The target is the IIB subunit of a lactose/cellobiose-specific phosphotransferase system from Anaerococcus, or possibly one domain of it. The binder is an antibody Fv.

Target sequence: MKILVLCANGIATSILMKEVIKKAFEELNYKGELEIDHGSIKDRSPIDEDVDLIFCAKNFEDNFEKEIESGIKVIGLQNILSTDEAKEKIIEHSLNK

Starting Fv: VH: EVQLVESGGGLVQPGGSLRLSCAASGLTLSKHALRWVRQAPGKGLEWVSLIYKHGNTRYADSVKGRFIISRHNSKNILYLQMNSLRAEDTAVYFCARRSSSGGLAVWGQGTAVTVSA VL: DIQLTQSPSFLSASVGDRVTITCRASQGIGNYRAWYQQKPGRAPKLLIYAGSKLQSGVPSRFSGSGSGTVFTLTISSLQPEDFATYYCQQDYDYPYTFGQGTKLEIK

This is the structural model for those sequences.
Amino acid sequence: MKILVLCANGIATSILMKEVIKKAFEELNYKGELEIDHGSIKDRSPIDEDVDLIFCAKNFEDNFEKEIESGIKVIGLQNILSTDEAKEKIIEHSLNK
Amino acid sequence: EVQLVESGGGLVQPGGSLRLSCAASGLTLSKHALRWVRQAPGKGLEWVSLIYKHGNTRYADSVKGRFIISRHNSKNILYLQMNSLRAEDTAVYFCARRSSSGGLAVWGQGTAVTVSA
Amino acid sequence: DIQLTQSPSFLSASVGDRVTITCRASQGIGNYRAWYQQKPGRAPKLLIYAGSKLQSGVPSRFSGSGSGTVFTLTISSLQPEDFATYYCQQDYDYPYTFGQGTKLEIK
């Protein structure tokens, strides 16, 4: 599963959020392969259409219209540093298989 | 070593049907978004259809309702089923893979389709 | 549909010249743009993607620039093997349209 973690601010925040998502999948005993990258929302570069899943802050969920049209799932977190919230979202979307 | 090879082109009457195949080696088609692009003789490039990694499809208006893009994951083959063919569909048809950062980085050599009475 | 208009449609230049081909989009497309080279009887070859990124294996004399609705392909020192037709493409929204092409002939 290919995951992209996107933050509006600096790269350090995206790295912290990436670790939260990785920990959430680990705590849910995910057995599949994970490829997790991070980046910035402000960059208007073309999307990677091979991505399965985007995590971002909740207030940016609507910034991904083209990603959603391509079939990418977009998940917003109210607290981007909350492993518990990330786990709840992973379960809610049935991503922990 | 990555290669896309189209086949299934030929001469067909208007109103007929034809299925194009694009066989891949060195890459797993189910992991990528894929495109069909055509080029009529002496003309420019025209985007025809796409299939996203997750199976969603899109079509040019000129072929919508007549062409069906699909993928067979275990055979690693992309298809274009072309129905109700018209003279305007005469072209060389290319399959292509979009790169992760955009652009069509891998192309097949194309297969020629001629629609003529 | 997003229309792409290339200029010029035809260009004749000498070896060593600096050549610029322009593509104008009917609306803003950000970095969702690419340039291709096509020689007769062959498939297109990607040169530039994501606005200005050079594809692997493409000589550094090729470059892309521009923003908004206008973007360019530049060949800094034309070589004999650059005789070809060049296409721009937008990768912003389907249909993912191409420009009409620019045929480059070497004097």
């Amino acid at each position: 599963m290919k995951i992209l973690v996107l933050c509006a601010n600096g790269i350090a925040t995206s790295i912290l959020m990436k670790e939260v998502i990785k920990k959430a999948f680990e705590e849910l005993n995910y057995k599949g392969e994970l490829e997790i990258d991070h980046g910035s929302i402000k960059d208007r570069s073309p999307i990677d259409e091979d991505v399965d899943l985007i995590f971002c802050a909740k207030n940016f969920e609507d910034n991904f219209e083209k990603e959603i049209e391509s079939g990418i799932k977009v998940i917003g977190l109210q607290n981007i540093l909350s492993t518990d919230e990330a786990k709840e979202k992973i379960i809610e979307h049935s991503l922990n298989k | 070593e990555v290669q896309l090879v189209e086949s299934g082109g030929g001469l067909v009457q208007p109103g007929g049907s034809l299925r194009l195949s694009c066989a891949a080696s060195g890459l797993t088609l189910s992991k990528h978004a894929l495109r069909w692009v055509r080029q009529a003789p002496g003309k420019g490039l025209e985007w025809v259809s796409l299939i996203y990694k997750h199976g969603n499809t899109r079509y040019a208006d000129s072929v919508k309702g007549r062409f069906i893009i699909s993928r067979h994951n275990s055979k690693n083959i992309l298809y274009l089923q072309m129905n109700s063919l018209r003279a305007e569909d005469t072209a060389v048809y290319f399959c292509a893979r979009r790169s992760s950062s955009g652009g069509l980085a891998v192309w097949g050599q194309g297969t020629a389709v001629t629609v003529s009475a | 549909d997003i229309q792409l208009t290339q200029s010029p449609s035809f260009l004749s230049a000498s070896v060593g010249d600096r050549v610029t081909i322009t593509c104008r989009a009917s609306q803003g497309i950000g970095n969702y743009r690419a340039w291709y080279q096509q020689k007769p009887g062959r498939a297109p070859k990607l040169l530039i993607y994501a606005g200005s990124k050079l594809q692997s294996g493409v000589p550094s004399r090729f470059s892309g620039s521009g923003s908004g609705t206008v973007f360019t392909l530049t060949i800094s020192s034309l070589q004999p093997e650059d005789f070809a037709t060049y296409y721009c493409q937008q990768d912003y929204d389907y249909p993912y349209t191409f420009g009409q092409g620019t045929k480059l002939e070497i004097k």

The site is the target's acidic loop from D43 to D52, flanked by K2, D37 and the stretch from K66 to I72. Binder residues are labelled heavy or light and numbered sequentially along each chain, while unlabelled residues are the target's. Every effect below reflects how a model rates a predicted interface, so structures and outcomes are computed, not measured.

## Mutant 1

Heavy R98N replaces a CDR-H3 arginine that salt-bridges E49 and hydrogen-bonds to the I47 backbone. It ranks far worse than the starting design, with no reliable pose. Asparagine probably lacks the reach and charge to serve both partners.

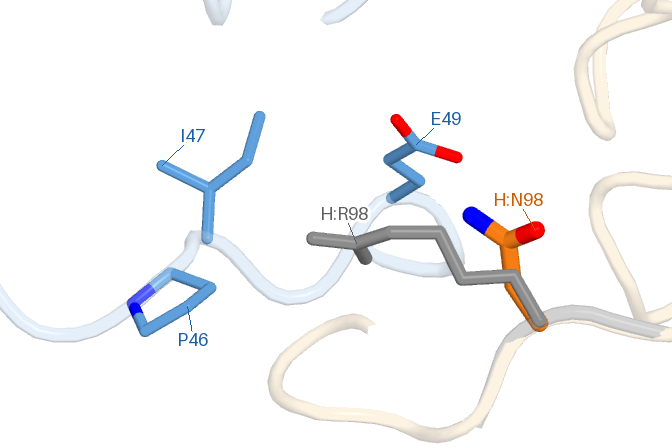
Heavy R98N near P46, I47 and E49, with the old side chain gray, the new one orange and the target blue. These views use one predicted model apiece and draw its polar contacts as dashes; the text follows the consensus of the predictions, so the two can differ.

## Mutant 2

Heavy S101R changes a CDR-H3 serine that only grazes P46. Predicted affinity increases, making this the incumbent. The arginine also just grazes P46. Elsewhere, light Y32 gains a hydrogen bond to the I47 backbone, while heavy R98 loses its salt bridge. The contacts give no clear explanation, though positive charge may suit this acidic loop.

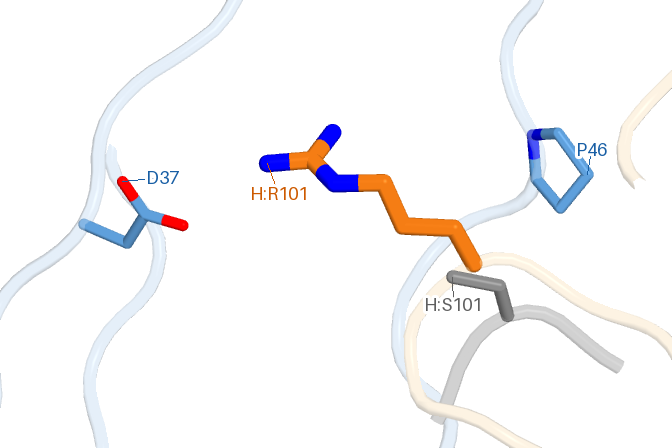
Heavy S101R with D37 and P46.

## Mutant 3

In heavy H32Y/Y52T/K53V/H54I, the old H32 hydrogen-bonds to D50 and Y52 rests against S70. Heavy K53 salt-bridges D52 and bonds to the D50 backbone, and heavy H54 bonds to the V51 backbone. The modelled interface deteriorates sharply, leaving no dependable pose. Valine and isoleucine side chains cannot make those polar contacts, a plausible cause, though no swap is isolated.

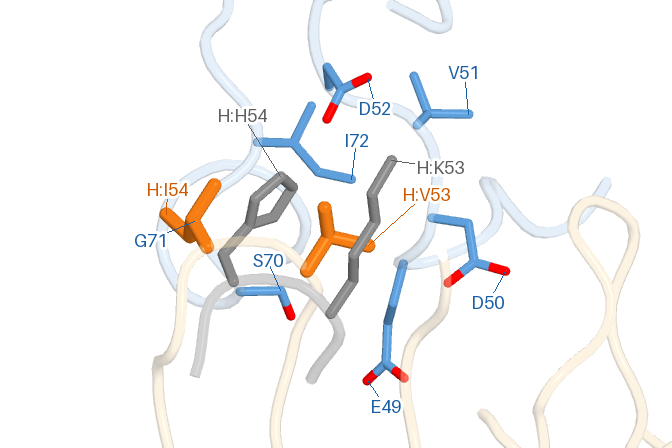
Heavy H54I/K53V beside D50, V51, D52 and G71.

## Mutant 4

Heavy H32Y/K53V/R98I comes with light N31D. The heavy residues hold D50, D52, I47 and E49, while light N31 brushes D43, R44 and P46. This mutant is far less likely to bind, by the model, which cannot place it with confidence. Removing two positive charges and adding a negative one probably suits the acidic site poorly.

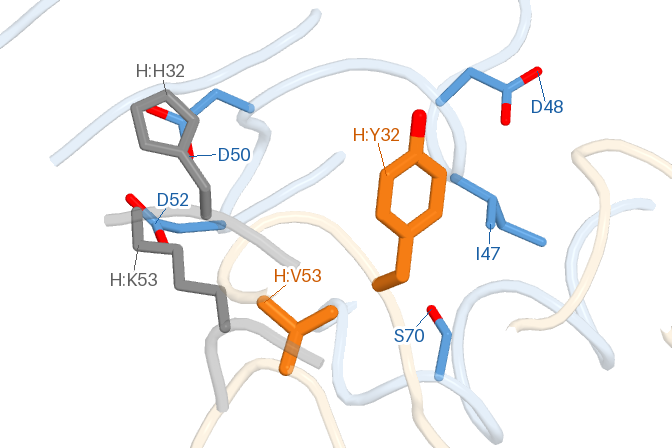
Heavy K53V/H32Y near D48, D50 and D52.

## Mutant 5

Heavy K53Y/S100L and light Y32D/Y92D alter contacts with D50 and D52, with D48, with P46 and I47, and with K66, respectively. The combination ranks far below the incumbent, and its pose is uncertain. Lost aromatic packing and a more negative binder could both contribute.

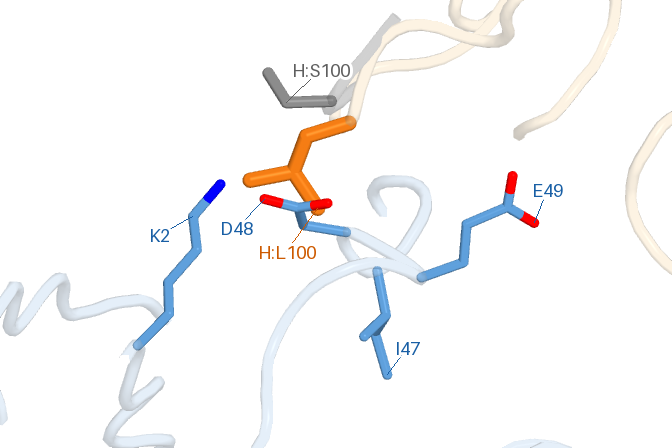
Heavy S100L with K2, I47, D48 and E49.

## Mutant 6

Heavy N56I/S100R is combined with light G30D/Y94H. Heavy N56 hydrogen-bonds to the E69 backbone and heavy S100 lies against D48. Light G30 skims R44, and light Y94 has no consistent partner. The modelled interface improves, and all four swaps carry forward.

Heavy R100 salt-bridges D48 despite the nearby K2, and light D30 hydrogen-bonds to S45. Heavy I56 makes only glancing contact and light H94 none that lasts. Heavy R98 regains its E49 salt bridge, and heavy R101 now bonds to the target backbone. The new polar contacts are a likely reason, but credit cannot be divided.

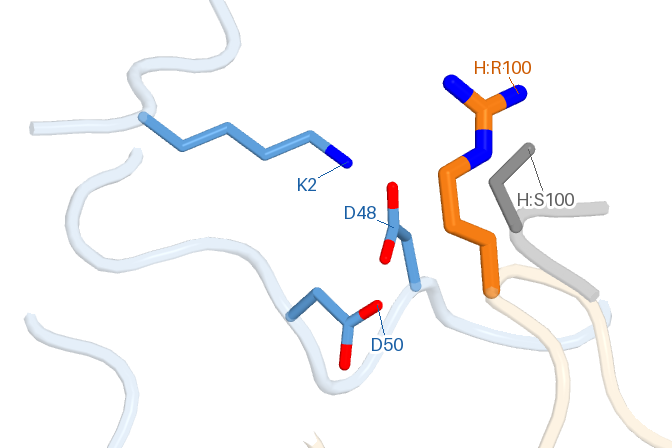
Heavy S100R with K2, D48 and D50.

## Mutant 7

Heavy R98L/R100H/R101K with light D30S changes the arginines that hold E49, D48 and the R44 to P46 backbone, plus the partner of S45. Predicted affinity decreases steeply, and no trustworthy pose emerges. CDR-H3 loses much of its charge and hydrogen-bonding capacity, which probably loosens its hold on the loop.

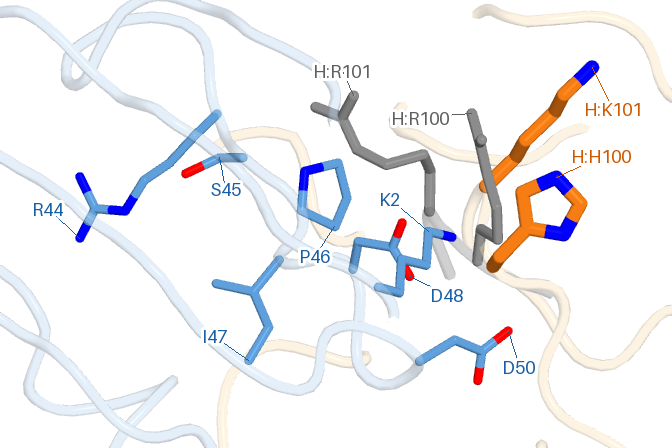
Heavy R100H/R101K along R44, S45, P46 and D48.

## Mutant 8

Heavy H54I/R98N/R100L/R101S replaces the same arginines and the histidine bonded to the V51 backbone. It ranks far worse, without a settled pose. Heavy R98N is very costly alone in the starting design, so it may be enough to explain this.

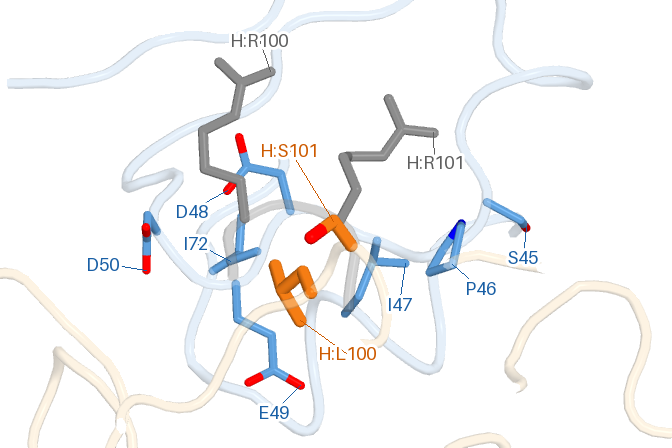
Heavy R100L/R101S near P46, D48, E49 and D50.

## Mutant 9

Heavy K53R/R98K exchanges the basic residues that salt-bridge D52 and E49. The pair is predicted to diminish binding greatly, and the model finds no convincing pose. Net charge is unchanged, so side-chain length and hydrogen-bond geometry seem to matter at one or both positions.

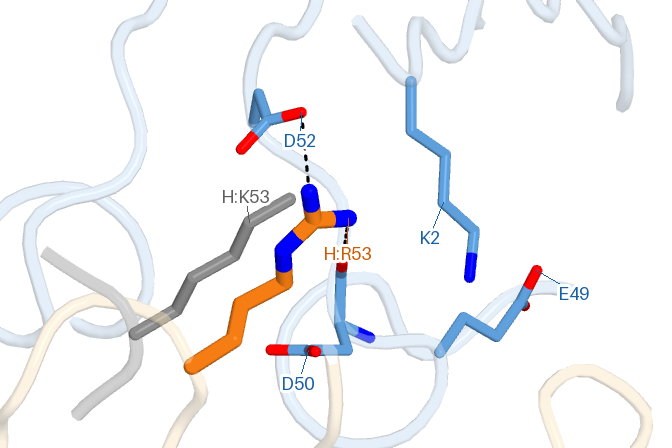
Heavy K53R near E49, D50 and D52.

## Mutant 10

Heavy Y52E/K53R changes the ring lying against E49 and S70 and the lysine holding D50 and D52. The result falls far below the incumbent, with its placement unresolved. Glutamate would put a negative charge beside E49, although heavy K53R, shared with mutant 9, could also be responsible.

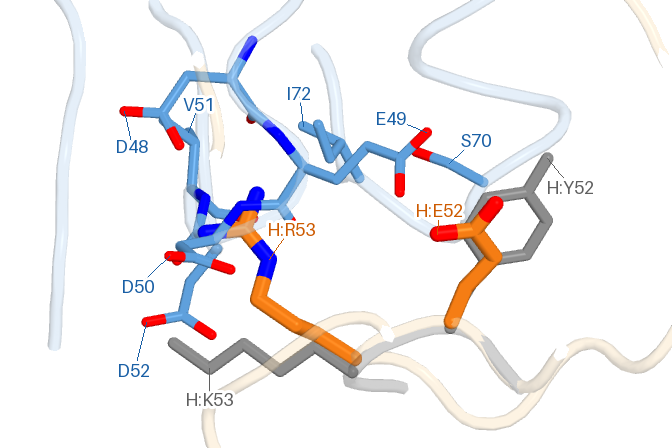
Heavy K53R/Y52E with E49, D50, D52 and S70.

## Mutant 11

Heavy R58L/R100G joins light Y32F/Y92P. Heavy R58 grazes E69 and heavy R100 salt-bridges D48. Light Y32 contacts S45, P46 and K66 and bonds to the I47 backbone, while light Y92 holds K66. The modelled interface deteriorates badly.

Heavy G100 only skims I47 and D48, and the other new residues make no lasting contact. Light D30 and N31 also lose bonds to S45. Phenylalanine lacks tyrosine's hydroxyl, which may help release the light chain, but the other swaps confound that reading.

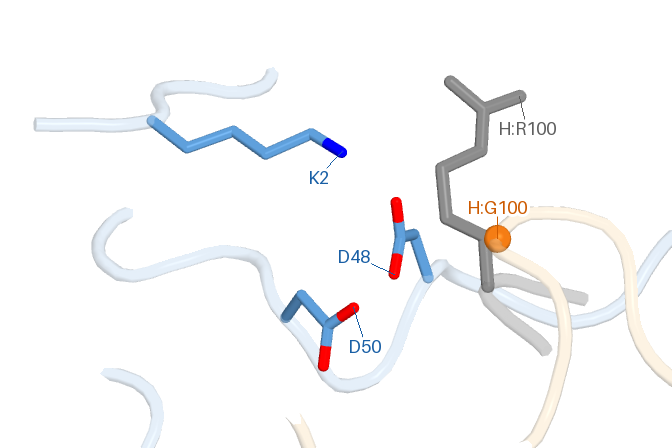
Heavy R100G with K2, D48 and D50.

## Mutant 12

Light D30Y/D93V replaces one aspartate bonded to S45 and another that brushes K66. By the model, binding becomes much less likely, and the pose is unreliable. These modest contacts do not fully explain the drop, though tyrosine may be too bulky beside S45.

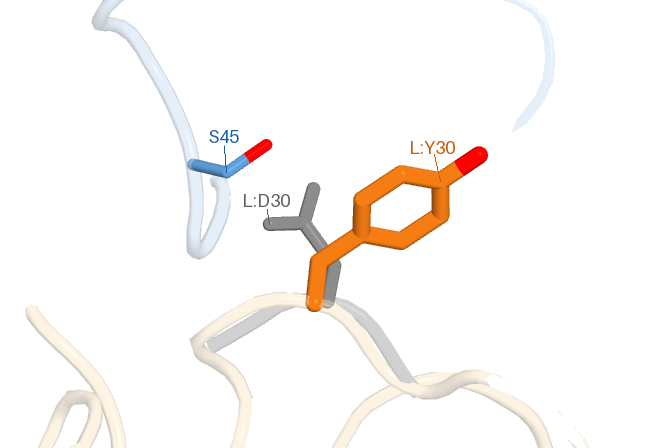
Light D30Y beside S45.

## Mutant 13

Light D30E/A50L enlarges both the partner of S45 and the CDR-L2 alanine resting on P46. It ranks far worse. Light E30 finds no stable contact, light L50 presses against S45 and P46, and heavy R101 loses its bonds to the R44 to P46 backbone. The extra bulk may displace the target loop.

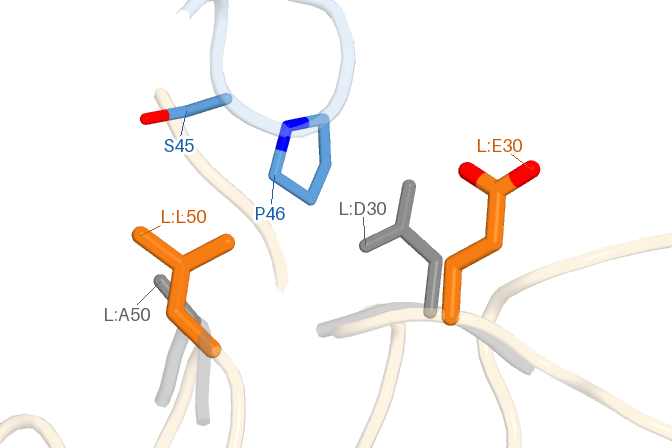
Light A50L/D30E with S45 and P46.

## Mutant 14

Heavy A33S with light D91E changes a CDR-H1 alanine touching E49 and a CDR-L3 aspartate with no regular target contact. The pair is predicted to boost binding and becomes the incumbent.

Heavy S33 keeps the packing and adds a hydrogen bond to E49, while light E91 still has no steady partner. Heavy H54 reaches I72, and heavy R100 forms a backbone-to-backbone bond with E49. A small hydroxyl beside the carboxylate is an attractive explanation, but neither swap is tested alone.

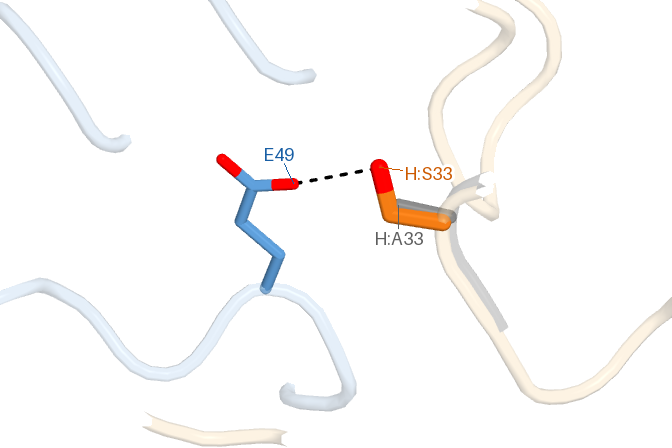
Heavy A33S beside E49.

## Mutant 15

Heavy K31F with light Y32R replaces a lysine grazing D50 and the tyrosine that contacts S45, P46, I47 and K66. Predicted affinity decreases by a wide margin. Heavy F31 still grazes D50, whereas light R32 trades all the tyrosine's contacts for a bond to the R44 backbone. Several heavy-chain contacts also go. Losing the ring is the likelier cause, suggesting that arginine does not suit every position facing this loop.

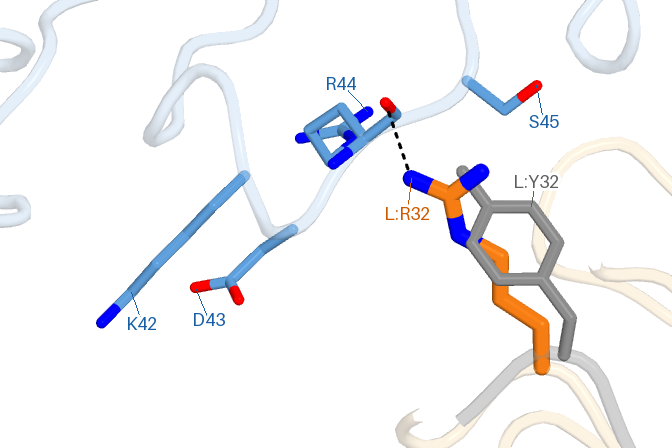
Light Y32R near K42, D43, R44 and S45.

## Mutant 16

Heavy H54R/R98W comes with light D30S/A50F. The old residues engage V51 and its neighbours, I47 and E49, S45, and P46, respectively. The mutant ranks far worse and cannot be positioned reliably. Crowding is plausible, and like every mutant here lacking heavy R98, it gives up that arginine's hold on the loop.

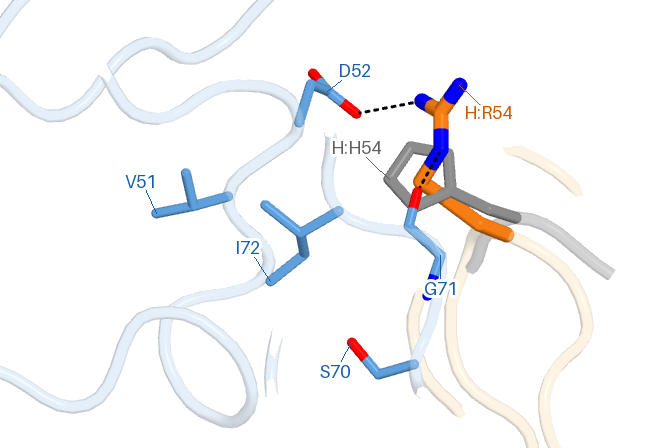
Heavy H54R with V51, D52, G71 and I72.

## Mutant 17

Heavy R101L replaces the arginine that now bonds to the backbone from D43 to P46 and lies against D48. The modelled interface deteriorates. Leucine keeps the D48 contact but none of the hydrogen bonds, and light N31 loses a bond to S45. Together with mutant 2, this suggests that arginine's long, charged side chain offers something neither serine nor leucine can.

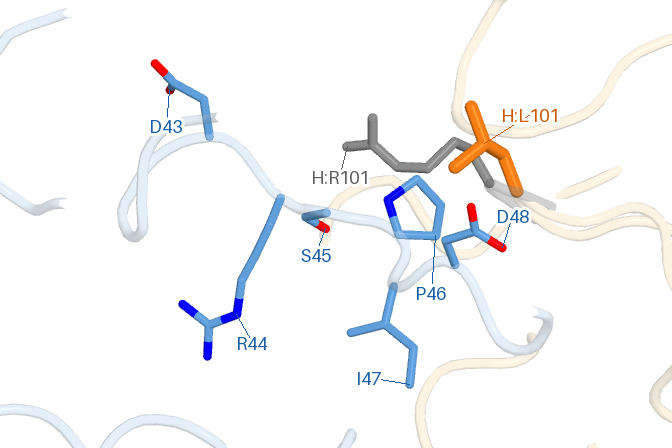
Heavy R101L along the loop from D43 to D48.

## The final design

Mutant 14 is the overall best, carrying heavy A33S/N56I/S100R/S101R and light G30D/D91E/Y94H. It ranks far better than the start and has a confidently predicted interface.

Final Fv: VH: EVQLVESGGGLVQPGGSLRLSCAASGLTLSKHSLRWVRQAPGKGLEWVSLIYKHGITRYADSVKGRFIISRHNSKNILYLQMNSLRAEDTAVYFCARRSRRGGLAVWGQGTAVTVSA VL: DIQLTQSPSFLSASVGDRVTITCRASQGIDNYRAWYQQKPGRAPKLLIYAGSKLQSGVPSRFSGSGSGTVFTLTISSLQPEDFATYYCQQEYDHPYTFGQGTKLEIK

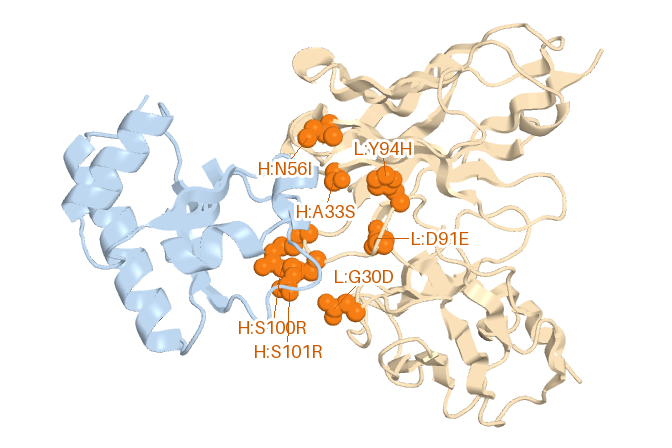
The final complex, with the target pale blue, the binder pale orange and side chains that differ from the start as orange spheres.

The predictions favor arginines in CDR-H3: heavy R98 for E49 and the I47 backbone, heavy R100 for D48, and heavy R101 for the backbone from D43 to P46. Single swaps support positions 98 and 101, while the other preferences rest on combined swaps and contacts.

Around E49, the favored design adds heavy R35, a small hydroxyl at heavy S33 and the ring of heavy Y52. Heavy H32, K53 and H54 supply polar partners for D50 to D52. On the light chain, D30 and N31 hydrogen-bond to S45, a small A50 fits against P46, Y32 spans S45 to I47, and Y92 holds K66.

The predictions argue against replacing those polar partners with hydrophobic residues, placing acids near the target's carboxylates, crowding S45 and P46, or removing the light-chain tyrosines. Even charge-preserving swaps deserve caution, because this site appears to need the right reach and shape as well as the right charge.